# Shaping a minibinder against nucleoside 2-deoxyribosyltransferase

Target, nucleoside 2-deoxyribosyltransferase: MQTIKMKIAIVGSSHFCTEMVEYRDKLKALGHECELHEHYVARASGQMRELWERMQKEHAKVKIEHDYIRYHYNEILNSDAVLVLNFDKNGIKNYIGGNTLIEMGQAYVNNKKIFLLNPIPDMQYKEEIEALQPVVISSNLDLIKI

Starting binder, 71 residues: SERMSPEAKYLAMKKALQALDEGDDLGIYDDDPDFQAVMDRLAARFGGDREAVRRLSSEELFEAMMELLEQ

Predicted complex (target, then binder):
């Protein structure tokens, strides 16, 4: 009876790593596959936070950020769909930043279904977001299906 | 044949987006040929003027990035 199991890539700002873990677990409870980078999971738990911040200053920060970009690139490419966690940020409701928008663009050009947790934000590139044909689920994860 | 893998192109696009959004000195990437190729493709919309890329609206920049992703 598991005919709708999907591999879901979580997309969004790592500022929300706590929420990323929560939604990963909710998706897994619904029978989906969903993985997060181990560094995001560690940050969400509060473990090694101070050490992690020091490592970013002392290790090549640029190289670490490139490894995250490669991880997310491959995660989206290998997924069935993406779930965008568009929470409030920068004074904008349901904020989607430029980095997230490019990740949505990658999903779109690779024919991945795009789900938005929250409604499309009222911001300068609203029409460009709409052109990517996302499905707004308004926190109802049961709507994630192809 | 293609000069840049899809992953390398995507990485260079993300570097360019971040640098443009933060107003960073683009010279830090002078030795990064993938970054230079992406910047050249973005600048092609404006006669090759890379500094003009900094003045793109968010809409123009996103459209240019989508073109690169589709190639």
């Amino acid at each position: 009876m598991q005919t709708i199991k999907m591999k879901i890539a979580i997309v969004g700002s790592s500022h929300f790593c706590t929420e990323m873990v929560e939604y990963r677990d909710k998706l897994k409870a619904l029978g989906h596959e969903c993985e997060l980078h181990e560094h995001y999971v560690a940050r969400a738990s509060g473990q090694m936070r101070e050490l992690w911040e020091r490592m970013q200053k002392e290790h090549a920060k640029v190289k670490i950020e490139h490894d995250y970009i490669r991880y997310h690139y491959n995660e989206i490419l290998n997924s069935d769909a993406v779930l965008v966690l568009n929470f409030d940020k920068n004074g904008i409701k349901n904020y989607i930043g430029g980095n997230t928008l490019i990740e949505m663009g990658q999903a779109y050009v690779n024919n991945k279904k795009i789900f938005l947790l929250n409604p499309i934000p009222d911001m300068q590139y609203k029409e460009e977001i709409e052109a990517l044909q996302p499905v707004v689920i308004s926190s109802n994860l049961d709507l994630i299906k192809i | 044949s293609e000069r840049m893998s899809p992953e390398a192109k995507y990485l260079a696009m993300k570097k360019a987006l971040q640098a443009l959004d933060e107003g960073d000195d683009l010279g830090i990437y002078d030795d990064d040929p993938d970054f230079q190729a992406v910047m050249d493709r973005l600048a092609a919309r404006f006669g090759g003027d890379r500094e003009a890329v900094r003045r793109l609206s968010s809409e123009e920049l996103f459209e240019a990035m989508m073109e690169l992703l589709e190639q």

The target's site was largely helical, with nonpolar Ile69, Leu101, Ile102, Val109 and Leu132 alongside His66, Tyr73 and charged Arg70, Glu103 and Glu128. The binder met it with helices 1 and 4.

All structures and outcomes were computed, and none was measured in a laboratory. Each design added mutations to the template, meaning the best binder so far.

## Design 1: K14A

Binder Lys14 touched target Ile69 and Ile102, hydrogen-bonded to the Asn99 backbone and formed a salt bridge with Glu103. Think of K14A as a predicted downgrade to binding. No reliable pose emerged, but losing the charge pair was a plausible cause. The template stayed.

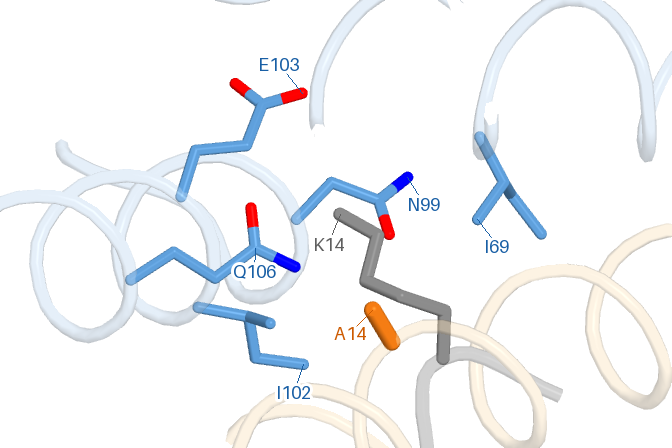
K14A near target Asn99, Ile102 and Glu103, with the old side chain gray, the new one orange and target residues blue. Throughout, dashed lines are the polar contacts of just the one model drawn; a bond that most other predictions lack is treated as absent in the text.

## Design 2: E59K and M66D

Binder Glu59 lay against the like-charged target Glu128, while Met66 covered target Gly105 and Leu132. With these mutations, the binder's predicted hold loosened greatly, and its placement became uncertain. Burying aspartate on a nonpolar patch may have outweighed any relief of repulsion.

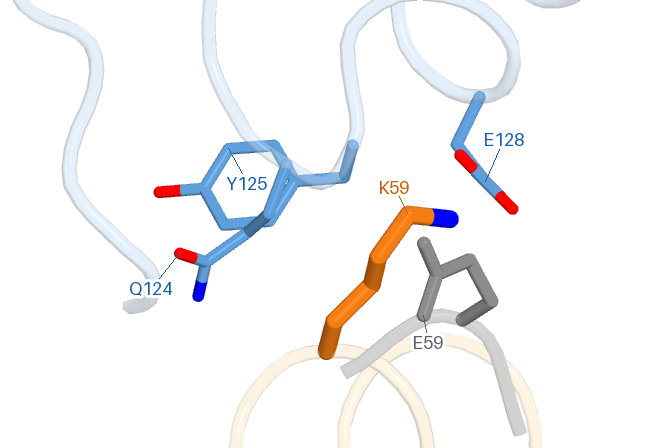
E59K laid onto the earlier pose, beside target Gln124, Tyr125 and Glu128.

## Design 3: K14W and L69T

Binder Lys14 paired with target Glu103, and Leu69 rested on target Gly105 and Val109. This design went down as a large predicted regression, without a dependable pose. Lost charge pairing, tryptophan's bulk or threonine's shorter reach could each have contributed.

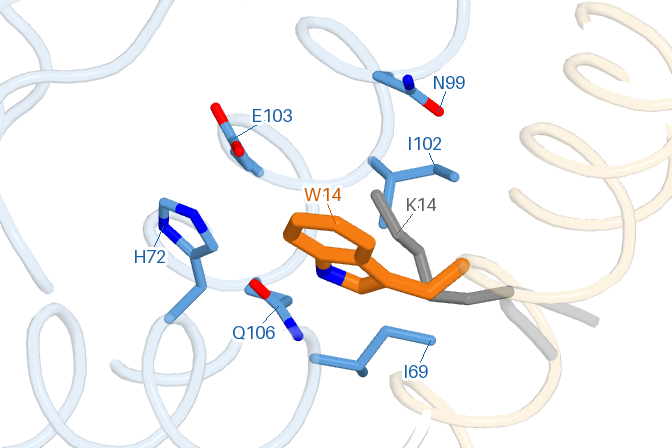
K14W among target Ile69, Asn99, Ile102 and Glu103.

## Design 4: E7R and E70K

Binder Glu7 touched target Tyr73 and formed a salt bridge with Arg70; binder Glu70 only grazed target Val109. Carrying both charge reversals, the binder was expected to be weaker than the template. Its contacts were unresolved, though the new arginine may have repelled target Arg70.

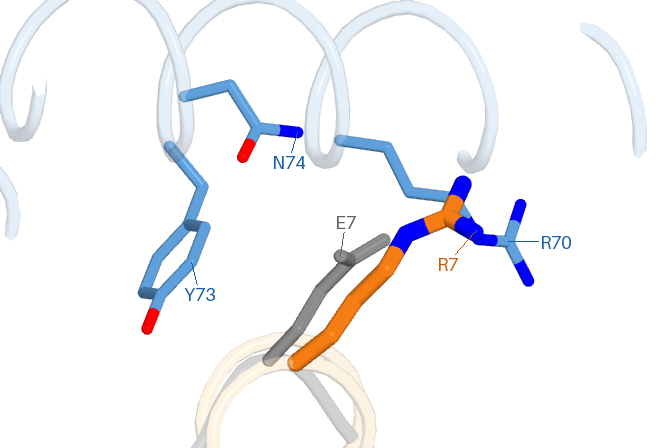
E7R laid onto the earlier pose, near target Arg70, Tyr73 and Asn74.

## Design 5: L11E and M13A

Binder Leu11 lay against target His66 and Ile69, whereas Met13 had no lasting contact. The pair registered a large predicted affinity gain and became the template.

Glu11 hydrogen-bonded to target His66 while still touching Ile69, and Ala13 met target Ile102. A polar partner for histidine and a closer fit at isoleucine may both have helped, but neither mutation was tried alone. Elsewhere, binder Tyr10 gained contact with target Glu103, while binder Lys14 and Ser58 lost hydrogen bonds.

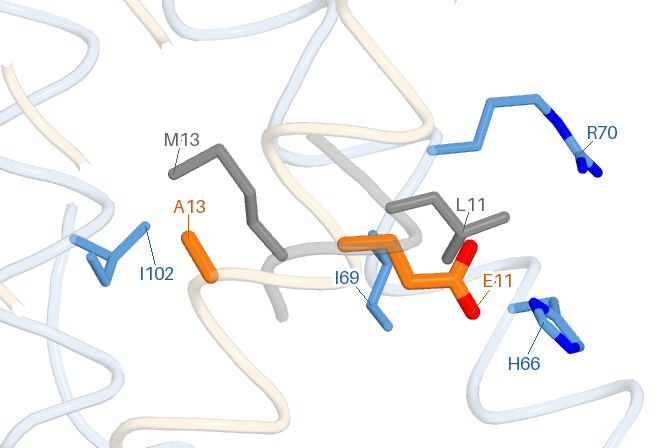
L11E and M13A with target His66, Ile69, Arg70 and Ile102.

## Design 6: E63R

Binder Glu63 sat close to another acid, target Glu128. E63R increased the predicted affinity and joined the template. Arg63 formed a salt bridge with Glu128, so the gain probably came from turning repulsion into attraction.

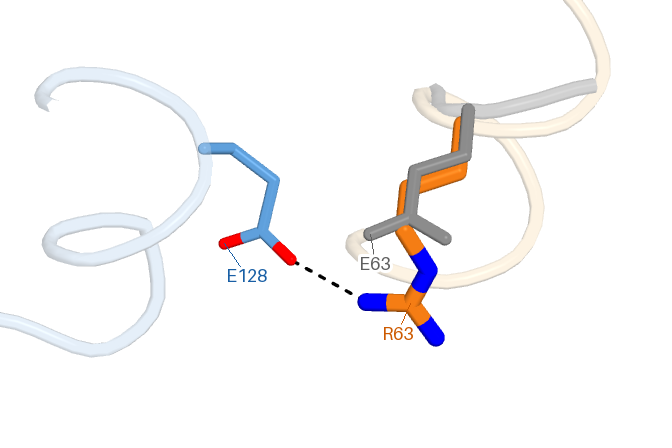
E63R beside target Glu128.

## Design 7: E11R and F62N

Binder Glu11 hydrogen-bonded to target His66, and Phe62 nestled among target Leu101, Ile102, Glu128 and Leu132. Think of this pair as a severe downgrade to modelled binding. No trustworthy pose remained. Small, polar asparagine probably could not replace the ring, although the charge reversal may also have mattered.

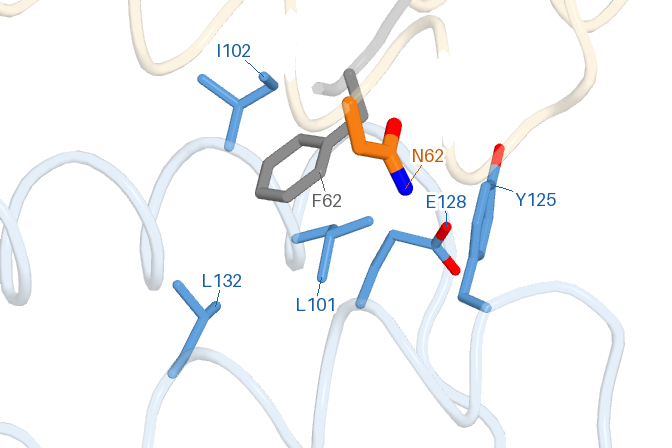
F62N laid onto the earlier pose, among target Leu101, Ile102, Glu128 and Leu132.

## Design 8: K14R and M66A

Binder Lys14 touched target Ile102 and paired with Glu103; binder Met66 now covered target Gly105, Tyr108 and Val109. With these mutations, the computed hold loosened sharply, leaving the pose in doubt. Alanine may have left a gap, or arginine may have fitted poorly despite keeping the charge.

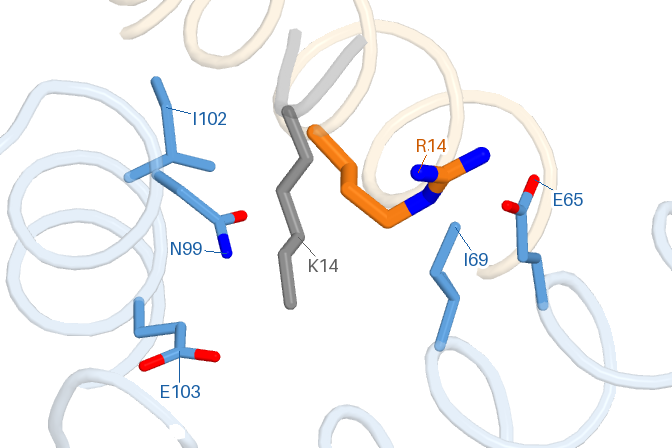
K14R laid onto the earlier pose, near target Ile69, Ile102 and Glu103.

## Design 9: Y10L

Binder Tyr10 touched target Ile69, Tyr73, Ile102 and Glu103, and hydrogen-bonded to Gln106. Y10L counted as a large predicted regression from the template. The binder shifted, and Leu10 found no consistent partner, suggesting that the broad ring and its hydroxyl had anchored helix 1.

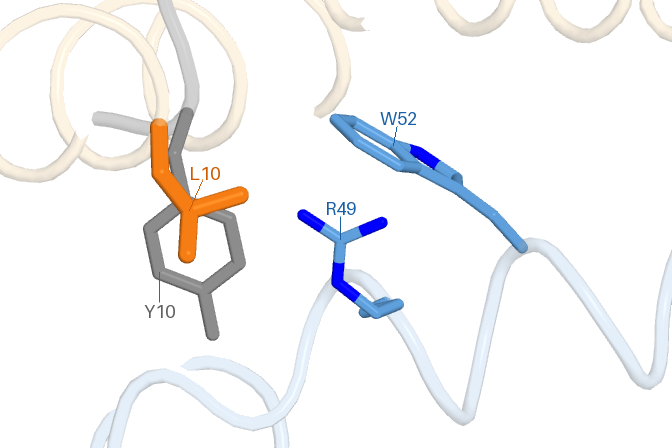
Y10L with the old binder laid onto the new pose, showing target Arg49 and Trp52.

## Design 10: A13H and D21E

Binder Ala13 touched target Ile102, while Asp21 hydrogen-bonded to target Tyr125 and the Gly98 backbone. Carrying both larger side chains, the binder was predicted to be far weaker and could not be placed reliably. Histidine may have crowded Ile102, or glutamate overshot its hydrogen-bond partners.

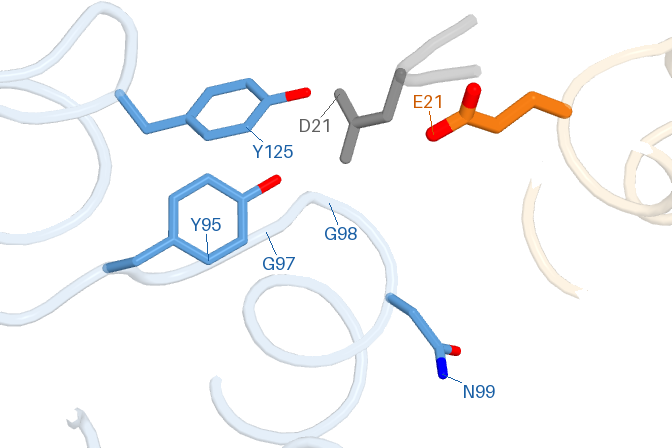
D21E laid onto the earlier pose, near target Gly98, Asn99 and Tyr125.

## Design 11: E70F

Binder Glu70 rested on target Val109. E70F registered a large predicted affinity loss. The ring reached target Gly105, Val109 and Leu132, but binder Glu11 traded its hydrogen bond to target His66 for a salt bridge with target Arg70. Binder Leu17 and Asp21 also stopped packing against target Tyr125. Extra local contact may have disturbed the wider fit.

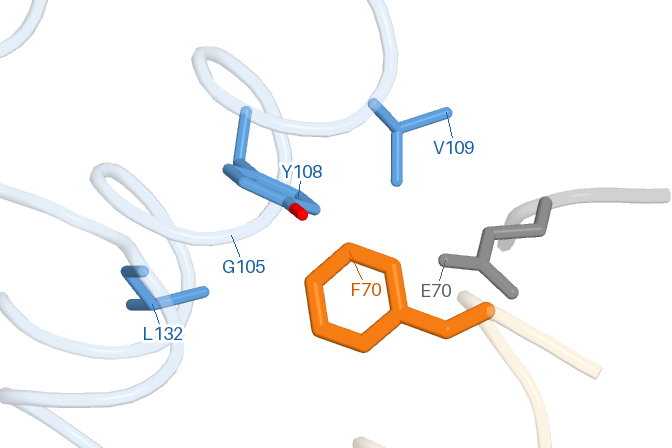
E70F with target Gly105, Tyr108, Val109 and Leu132.

## Design 12: E7K and L17Y

Binder Glu7 paired with target Arg70, and Leu17 fitted against target Gly98, Ile102 and Tyr125. Together, the mutations greatly decreased predicted affinity and left no clear pose. Repulsion between lysine and Arg70, or crowding by tyrosine, offered possible explanations.

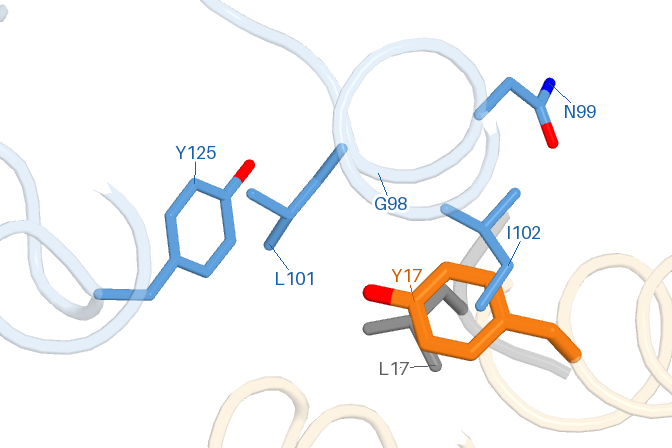
L17Y near target Gly98, Ile102 and Tyr125.

## Design 13: E59L and F62R

Binder Glu59 touched target Gln124, Tyr125 and Glu128, while Phe62 covered the patch around target Leu101. Think of this design as a major predicted downgrade. Its pose was unsettled, but as in design 7, a polar replacement for phenylalanine was a likely contributor.

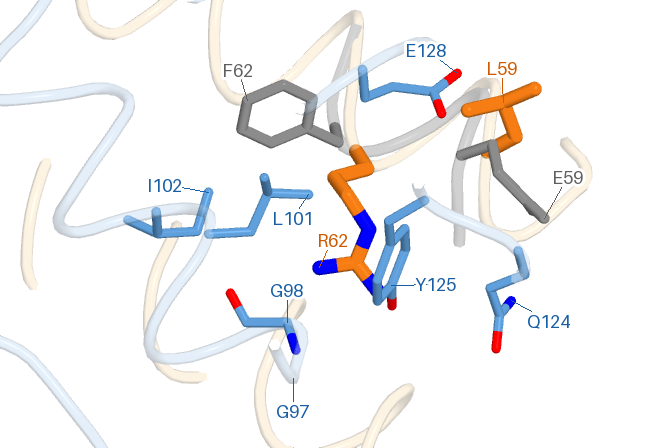
F62R and E59L laid onto the earlier pose, near target Leu101, Ile102, Tyr125 and Glu128.

## Design 14: K14E

In the template, still design 6, Lys14 paired with target Glu103. With K14E, the predicted hold loosened drastically, and no convincing pose remained. Whereas alanine had simply removed the positive charge, glutamate probably added repulsion.

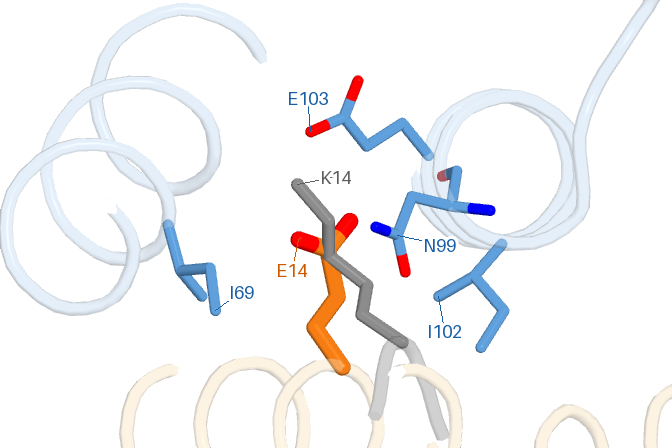
K14E beside target Ile69, Asn99, Ile102 and Glu103.

## Design 15: L17M and L69M

Binder Leu17 contacted target Gly98, Ile102 and Tyr125, while Leu69 now scarcely reached target Val109. The pair counted as a predicted improvement and became the template. Met17 kept the same partners, and Met69 met target Gln106. Flexible, unbranched methionine may have fitted better at either position.

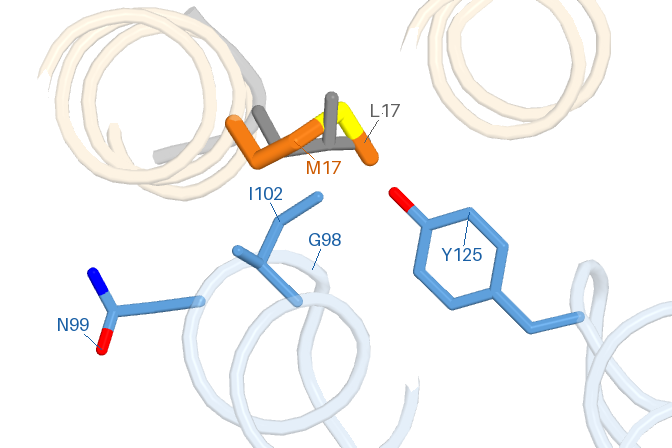
L17M with target Gly98, Asn99, Ile102 and Tyr125.

## Design 16: P6M and E7W

Binder Pro6 brushed target Tyr73, which Glu7 also touched while pairing with target Arg70. Carrying both mutations, the binder was expected to bind about as well as the template, which was retained. Met6 leaned on target Tyr73, and Trp7 spread across target His66, Ile69, Arg70 and Tyr73, perhaps offsetting the lost salt bridge.

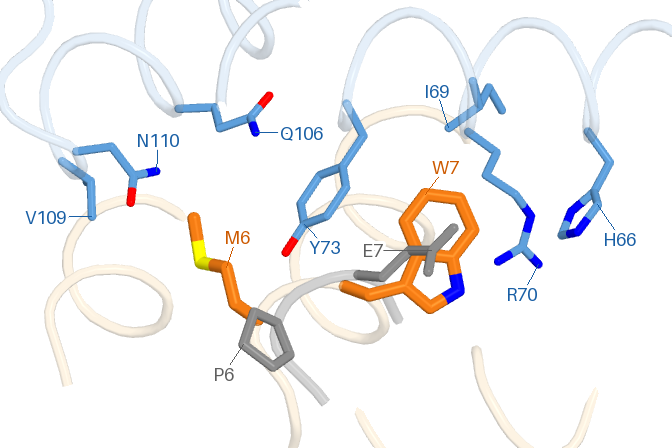
E7W and P6M near target His66, Ile69, Arg70 and Tyr73.

## The final binder and what the target favored

Design 15 was best overall. With L11E, M13A, L17M, E63R and L69M, it had a confidently modelled interface and far better predicted binding than the start.

Final binder: SERMSPEAKYEAAKKAMQALDEGDDLGIYDDDPDFQAVMDRLAARFGGDREAVRRLSSEELFRAMMELMEQ

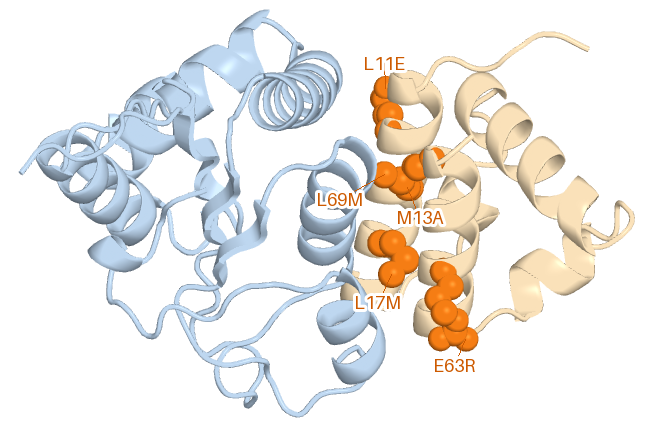
The final complex, with the target pale blue, the binder pale orange and side chains differing from the start as orange spheres.

On binder helix 1, the predictions favored aromatic Tyr10 against target Ile69, Tyr73 and Ile102, and positive Lys14 opposite target Glu103. Evidence from paired mutations also supported Glu11 as a hydrogen-bond partner for target His66, small Ala13 and flexible Met17 beside target Ile102, and short Asp21 at the target's Gly98 backbone.

On helix 4, they favored positive Arg63 opposite target Glu128 and, again from paired mutations, large nonpolar side chains at Phe62, Met66 and Met69.

The predictions argued against placing like charges opposite target Glu103, Glu128 and probably Arg70, and against shrinking the hydrophobic anchors or making them polar. They also disfavored phenylalanine at binder position 70, where added contact came with losses elsewhere.